Q: Two sequences set up this discussion. The target is a prophage protein from Gammaproteobacteria: MSKSNLIAFRLPAELQALFNDAVSNSGSDKTAWIVSAIKEKLNRPDSNPDARMLSLVERLESSVASLIAGKADIPPYTYNESAVVSVVNLVLSEGIDNGRIIAERINEAGYQTKGGKAWDKDIYSAWKRHKDISNKLSF
The starting binder is a minibinder of 67 residues: SALQAALAARGTNFSEEERRQVDYNFQVVSGYLNSYRSGRRRMSKEIVRRLRRIHRKLKAIQRVIAQ

Predicted structure:
Amino acid sequence: MSKSNLIAFRLPAELQALFNDAVSNSGSDKTAWIVSAIKEKLNRPDSNPDARMLSLVERLESSVASLIAGKADIPPYTYNESAVVSVVNLVLSEGIDNGRIIAERINEAGYQTKGGKAWDKDIYSAWKRHKDISNKLSF
Amino acid sequence: SALQAALAARGTNFSEEERRQVDYNFQVVSGYLNSYRSGRRRMSKEIVRRLRRIHRKLKAIQRVIAQ
Repeated sequence: MSKSNLIAFRLPAELQALFNDAVSNSGSDKTAWIVSAIKEKLNRPDSNPDARMLSLVERLESSVASLIAGKADIPPYTYNESAVVSVVNLVLSEGIDNGRIIAERINEAGYQTKGGKAWDKDIYSAWKRHKDISNKLSF
Repeated sequence: SALQAALAARGTNFSEEERRQVDYNFQVVSGYLNSYRSGRRRMSKEIVRRLRRIHRKLKAIQRVIAQ
């Protein structure tokens, strides 16, 4: 005897026609289609948040060890706009449009702001509204 | 403590690049620890312990810089 977990959510209105068409064309019902999509997302190589977090922690530990040792050959950070845009577009392609999560993903990838600071929700929000940036975002 | 001894041997002269990296690391670590405390993010016990250790080391460095 087993229980399934019931999950409920409100499908955004702009997705409803696209969702209904995808289900109809698939030959599946809505539940089967959704379960299949969940399985596909869980199987993506970039869906391993534990690996991203472990990598971040290891980089922070190494950076702090270097700062304490005092070997002064740390090169100045160079802002890499194209790399940041690529991370943002990747996260948006995953269906994630949450500024806090996007900022965390940029930090996890090891990229800093123009001023050499950590990304946060407010910095991301201001950054994406810049005309030169918004033209490069695919989503 | 071993941390205090290492910082004494290192000295107090942090370059602008080093100071910027301290601030960056501190912002990142503090952000994740705040998310964990507020319940917005789940992390393993070991990851939290390592982040807290990093946070303590960064605060110690910041105190040296501020002297």
Which part of the target does the binder cover?

A: Two target helices and the loops beside them. One helix offers a nonpolar stripe, including Met53, Leu56, Val57, Leu60, Val64, Leu67 and Ile68, with acidic Glu61 nearby. The other brings Arg100, Glu104, Asn107 and Glu108. The loops add Ile74, Pro76, Gly116, Lys117 and Ala118. The binder's second helix crosses much of this surface, while its first and third helices lie mostly along the nonpolar stripe. All structures are modelled, and each effect on binding is a calculated estimate, not a laboratory result. Whether any of these designs really binds is unknown.

Q: Round one is Arg20 to Lys, in the binder's second helix. What does the arginine do, and what follows?

A: Arg20 rests against the target's Gly116. With lysine, predicted affinity is lower. Lys20 keeps no steady contact with the target, and three nonpolar contacts elsewhere also go: binder Val22 with Leu67, Val28 with Leu56, and Ile47 with Leu54. Lysine keeps the positive charge, so a likely reason is that its slimmer end group covers less surface than arginine's broad one. The parent sequence stays as it was.

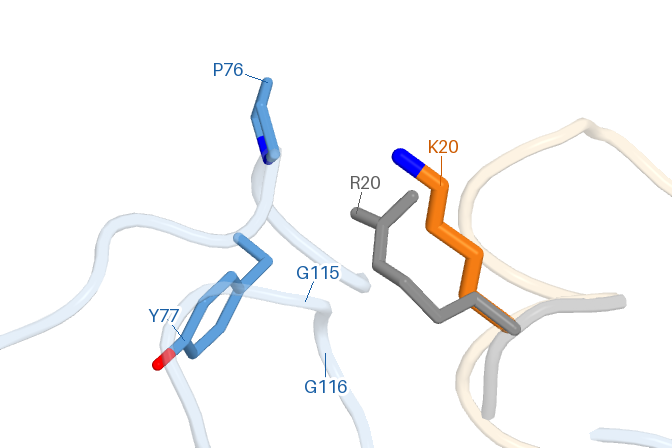
Arg20 to Lys, with the old side chain in gray, the new one in orange, and target residues including Tyr77 and Gly116 in blue. Here and below, any dashes link polar atoms that lie close in one sampled model; the description keeps to bonds found in a majority of the models.

Q: Round two pairs Leu7 to Ile, in the first helix, with Phe14 to Tyr, in the loop after it. What are those two touching?

A: Leu7 sits against the target's Ile68, and Phe14 only grazes Leu67. Predicted affinity is essentially unchanged by the pair. Ile7 still covers Ile68, and Tyr14 makes only glancing contact with Leu67 and Ile68. Isoleucine is as nonpolar as leucine and about the same size, which probably explains why that contact survives. The parent sequence is kept.

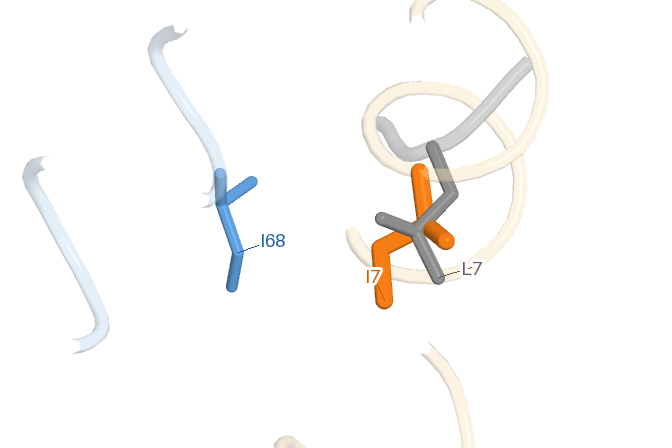
Leu7 to Ile beside the target's Ile68.

Q: Round three changes two tyrosines in the second helix: Tyr24 to Lys and Tyr32 to Asp. What do they contribute beforehand?

A: Tyr24 lies against Gln112, Lys117 and Ala118 of the target. Tyr32 contacts Met53, Leu56, Glu104 and Glu108, with hydrogen bonds to Glu108 and to the backbone of Glu104. With both mutations, predicted affinity is much lower. Lys24 finds no steady partner, Asp32 merely brushes Met53 and Leu56, and the whole binder shifts in the model. Asp32 puts a negative charge in a spot lined by two glutamates, a plausible source of repulsion, but the round cannot divide the blame between the two mutations. Neither is carried forward.

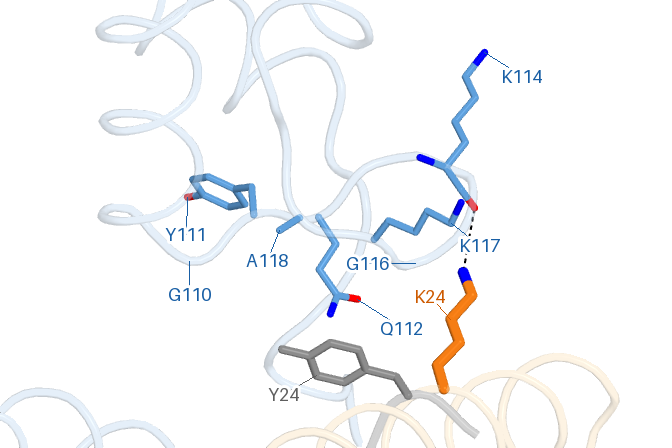
Tyr24 to Lys near the target's Gln112, Lys117 and Ala118.

Q: Round four is Gln27 to Trp, again in the second helix. What does the glutamine hold?

A: Its side chain hydrogen-bonds to the backbone of the target's Ala118 and also rests against that residue. Predicted affinity is lower with tryptophan. Trp27 has only a glancing touch on Ala118, the hydrogen bond is gone, and Val28 loses its contact with Leu56. Perhaps the much larger ring system does not fit where the slimmer glutamine did. The parent sequence keeps Gln27.

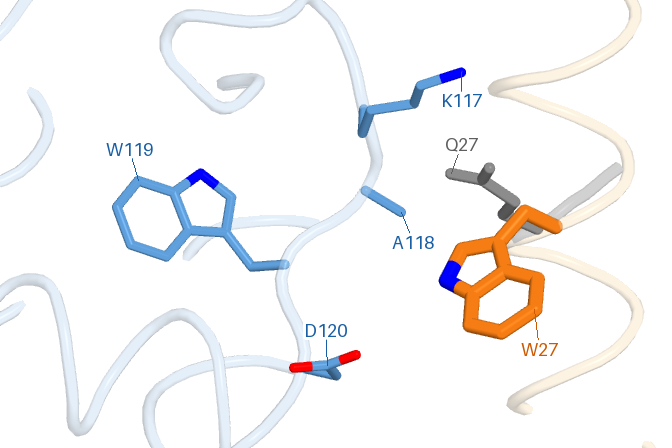
Gln27 to Trp beside the target's Lys117 and Ala118.

Q: Round five moves to the third helix: Leu58 to Tyr. What does the leucine cover?

A: It covers the target's Val64. Here predicted affinity stays about level. Tyr58 still covers Val64 and adds a hydrogen bond to Ser63. Elsewhere, Glu17 and Glu18 gain contact with Ile74, while Val22, Val28 and Val29 lose theirs with Leu67, Leu56 and Leu60. The gains and losses may simply offset each other. Leu58 remains in the parent sequence.

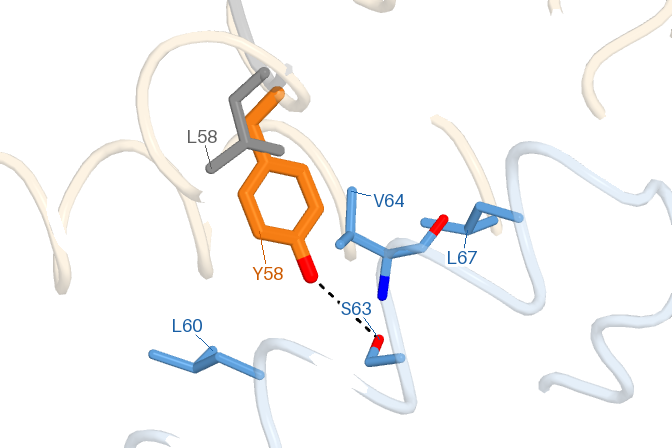
Leu58 to Tyr near the target's Ser63 and Val64.

Q: Round six combines Val22 to Leu with Tyr24 to Thr. Where do these stand in the parent?

A: Val22 contacts the target's Leu67, and Tyr24 lies along Gln112, Lys117 and Ala118. Together the mutations leave predicted affinity lower. Leu22 still meets Leu67. Thr24 hydrogen-bonds to the backbone of Gly116 and touches Ala118, but its contacts with Gln112 and Lys117 are gone. Ile47 also lets go of Val57. Threonine is small and has no ring to spread over this surface, a likely cost, though the pairing leaves the share of each mutation open. Both are dropped.

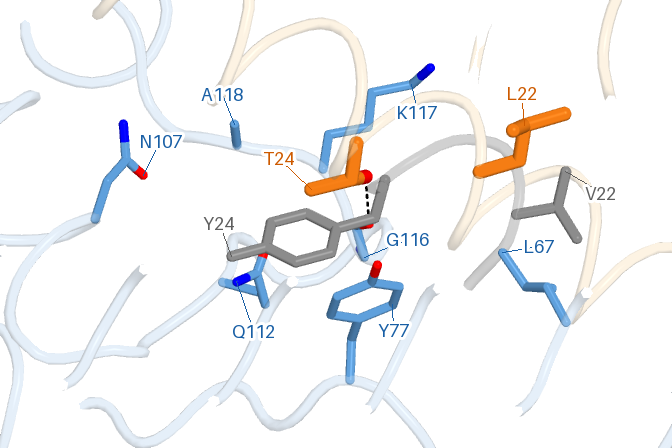
Val22 to Leu and Tyr24 to Thr, with target residues including Leu67, Gln112 and Ala118.

Q: Round seven tries Tyr24 to Phe alone. What changes when only the hydroxyl goes?

A: Tyr24 starts with the same three neighbors, Gln112, Lys117 and Ala118, and no hydrogen bond to the target. Predicted affinity is higher with phenylalanine. Phe24 keeps all three and adds Asn107 and Gly110. Phe14, Glu17 and Glu18 gain contacts as well, although Asn25 loses its hydrogen bond to Ser63, and Val28 and Val29 lose contact with Leu56 and Leu60. The aromatic ring seems to be what matters here, since removing the hydroxyl costs no hydrogen bond seen in the model. Phe24 joins the parent sequence.

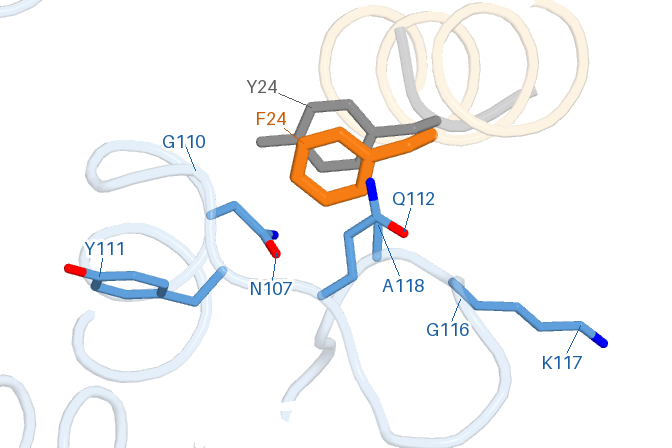
Tyr24 to Phe among the target's Asn107, Gly110, Gln112, Lys117 and Ala118.

Q: With Phe24 in place, round eight returns to the third helix with Leu58 to Met. Does the leucine still have the same partner?

A: Yes, Val64 of the target. Predicted affinity barely moves. Met58 keeps that contact, Phe24 gains one with Tyr111, and Phe14 loses its own with Leu67. Methionine is also nonpolar and similar in size, so it probably does much the same job. The parent sequence retains Leu58.

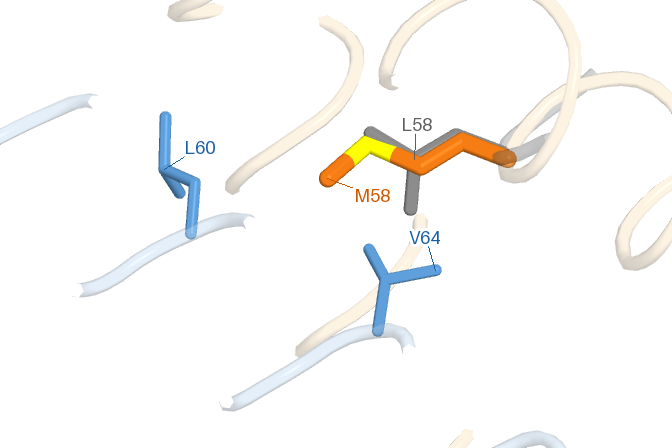
Leu58 to Met beside the target's Leu60 and Val64.

Q: Round nine is Glu17 to Gln, in the second helix. What does the glutamate touch?

A: Ile74 and Pro76 of the target, both nonpolar. There is no real change in predicted affinity. Gln17 meets the same two residues. Asn25 regains its hydrogen bond to Ser63 and Val29 its contact with Leu60, while Phe14 loses Leu67. Because the neighbors carry no charge and the two side chains are nearly the same size, the negative charge probably matters little. Glu17 stays.

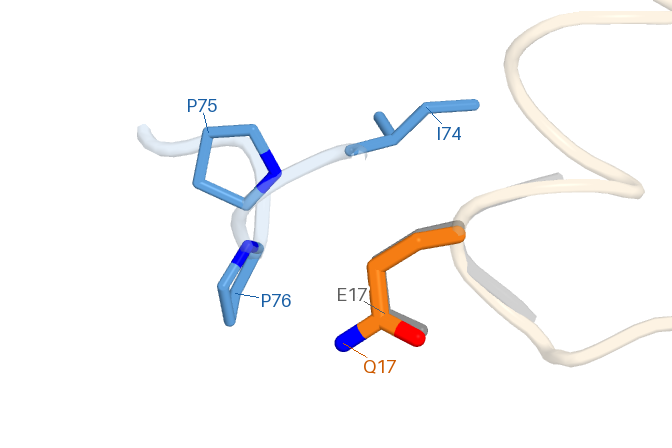
Glu17 to Gln against the target's Ile74 and Pro76.

Q: Round ten reverses a charge next door: Glu18 to Arg. What is Glu18 near?

A: Its contacts are the target's Leu67 and Ile74. Predicted affinity comes out lower with arginine. Arg18 keeps Leu67, loses Ile74, and hydrogen-bonds to the backbone of Lys71. Arg10 lets go of Ile68 and Val22 of Leu67, though Leu3 picks up Ile68. Bringing a positive charge close to a lysine may be part of the cost. The parent sequence keeps Glu18.

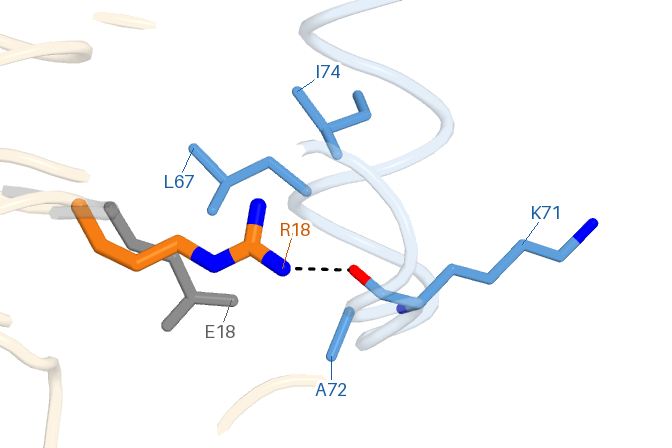
Glu18 to Arg near the target's Leu67, Lys71 and Ile74.

Q: Round eleven is Gln21 to Met, one helix turn before Phe24. What is at stake?

A: A contact with the target's Ile74. Predicted affinity holds steady. Met21 maintains the contact, and Arg20 gains hydrogen bonds to Gln112 and to the backbone of Pro75. Against that, Phe14 loses Leu67 and Ile47 loses Asp50. Either side chain seems able to cover the isoleucine. Gln21 is retained.

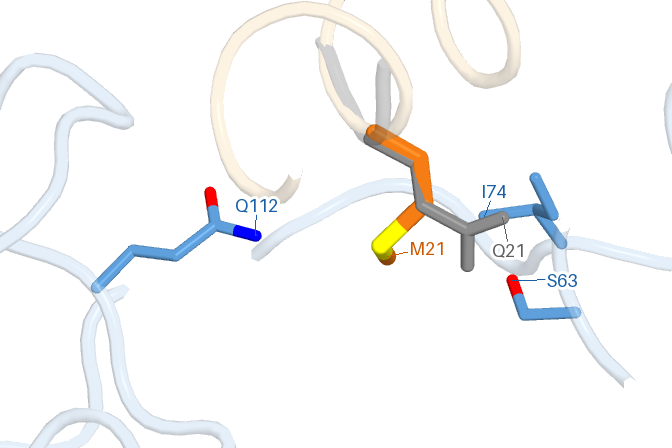
Gln21 to Met beside the target's Ile74 and Gln112.

Q: Round twelve joins Arg20 to Tyr with Arg50 to Leu, in the third helix. What do the two arginines do in this parent?

A: Arg20 only skims Tyr77, Gln112 and Gly116. Arg50 covers Val57 and forms a salt bridge with the target's Glu61. The pair gives lower predicted affinity. Tyr20 grazes Gly116 alone, while Leu50 keeps Val57 but cannot form the salt bridge. Losing that charge pairing is a reasonable suspect, but the two mutations are not separated. Both arginines remain.

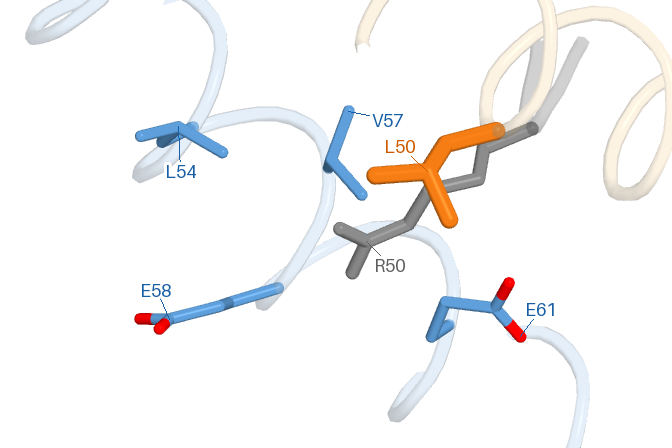
Arg50 to Leu beside the target's Val57 and Glu61.

Q: Round thirteen is Tyr32 to Phe on its own. What does the tyrosine touch now?

A: It contacts Met53, Leu56, Glu104 and Glu108 of the target, with a hydrogen bond to Glu108. Predicted affinity is higher after the change. Phe32 holds all four contacts without the hydrogen bond. Asn25 again bonds to Ser63, and Val28 again meets Leu56. A fully nonpolar ring may suit Met53 and Leu56 well enough to outweigh the lost bond. Phe32 enters the parent sequence beside Phe24.

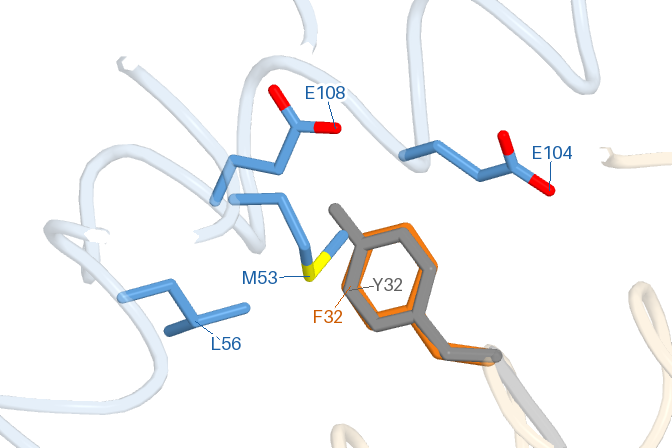
Tyr32 to Phe among the target's Met53, Leu56, Glu104 and Glu108.

Q: Round fourteen takes Phe24 back to Tyr and adds Ser35 to Val, near the end of the second helix. What do the current residues do?

A: Phe24 touches Gly110, Tyr111, Gln112, Lys117 and Ala118, and Ser35 hydrogen-bonds to the target's Glu104. With both mutations, predicted affinity is higher. Tyr24 keeps Gln112, Lys117 and Ala118. Val35 rests against Glu104 in place of the hydrogen bond. Arg20 gains contact with Gly116 and a hydrogen bond to its backbone, whereas Arg41 loses its salt bridge with Glu104. The contacts do not show which mutation brings the gain. The parent sequence now has Tyr24, Phe32 and Val35.

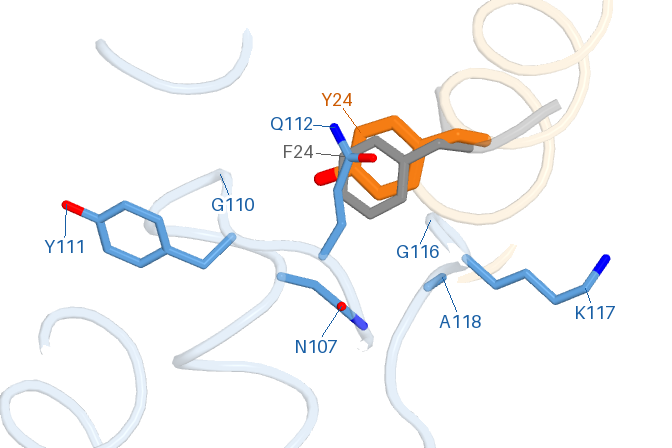
Phe24 to Tyr near the target's Gly110, Tyr111, Gln112, Lys117 and Ala118.

Q: Round fifteen pairs Arg10 to Lys, in the first helix, with Tyr24 to Arg. What does Arg10 hold?

A: It hydrogen-bonds to the backbone of the target's Leu67 and covers Ile68 and Gly70; Tyr24 has its usual three neighbors. Predicted affinity is much lower with the pair. The modelled binder shifts, Lys10 ends up against Lys71 and Ala72, and Arg24 has no steady contact. Placing positive side chains near the target's lysines may contribute, but the share of each mutation is unknown. Neither is kept.

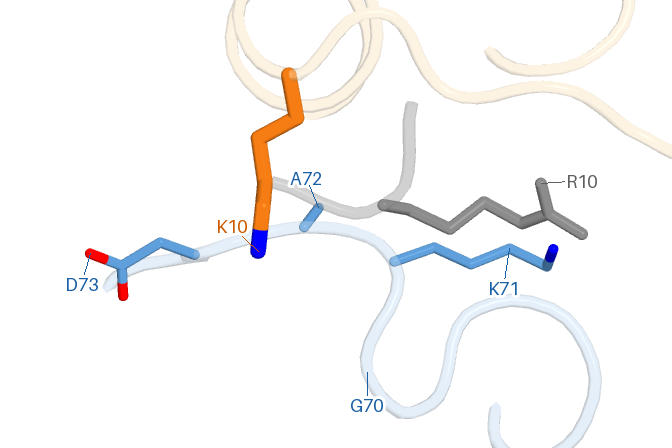
Arg10 to Lys near the target's Gly70, Lys71 and Ala72, with the old binder laid onto the new pose.

Q: Round sixteen is Tyr24 to Leu alone. Can a nonpolar side chain without a ring serve there?

A: Tyr24 again begins against Gln112, Lys117 and Ala118. With leucine, predicted affinity is much lower. Leu24 touches Ala83 and Tyr111 instead, and the binder moves, carrying Phe32 to Asn89 and Leu90. Leucine is nonpolar but not aromatic, so the missing ring is the likely problem. The parent sequence is unchanged.

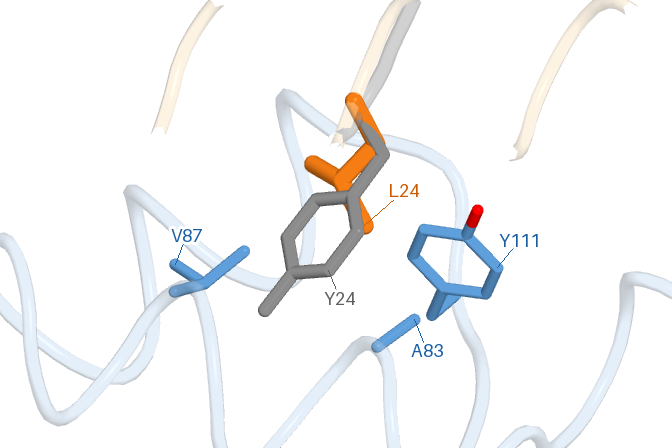
Tyr24 to Leu near the target's Ala83 and Tyr111, with the old binder laid onto the new pose.

Q: Which design ends up best, then?

A: The parent sequence from round fourteen, which differs from the start by Tyr32 to Phe and Ser35 to Val. Its predicted affinity is much higher than the starting design's.
Best design: SALQAALAARGTNFSEEERRQVDYNFQVVSGFLNVYRSGRRRMSKEIVRRLRRIHRKLKAIQRVIAQ

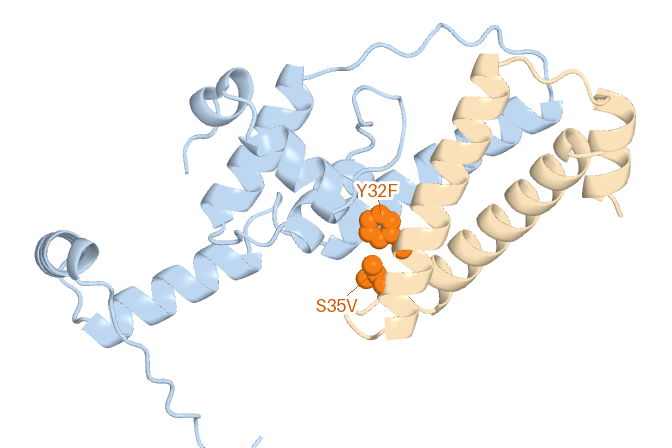
The whole final complex, with the target in pale blue, the binder in pale orange, and the side chains that differ from the start as orange spheres.

Q: What does this target want from a binder?

A: The predictions favor an aromatic ring at position 24, against Gln112, Lys117 and Ala118. Tyrosine and phenylalanine both serve; leucine alone does badly, and lysine, arginine and threonine all appear in pairs that lose. Position 32 favors phenylalanine over tyrosine beside Met53 and Leu56, and an acid near Glu104 and Glu108 looks unwise, though aspartate was tried only in a pair.

Arginine is favored over lysine at position 20, near Gly116. Arg50, facing Glu61, and Arg10, near Leu67 and Ile68, also look worth keeping, with less certainty because their replacements came in pairs. Gln27 suits Ala118 better than tryptophan does, and Glu18 is preferred to arginine near Lys71. Val35 belongs to the best design, but its own effect is not isolated.

Positions 17, 21 and 58 tolerate the similar-sized or nonpolar swaps tried there, and position 58 also accepts tyrosine. Along the target's nonpolar stripe, Ile47, Leu51, Ile54 and Ile61 supply matching nonpolar contacts, though no round tests them. What the predictions warn against most is giving up the ring at position 24.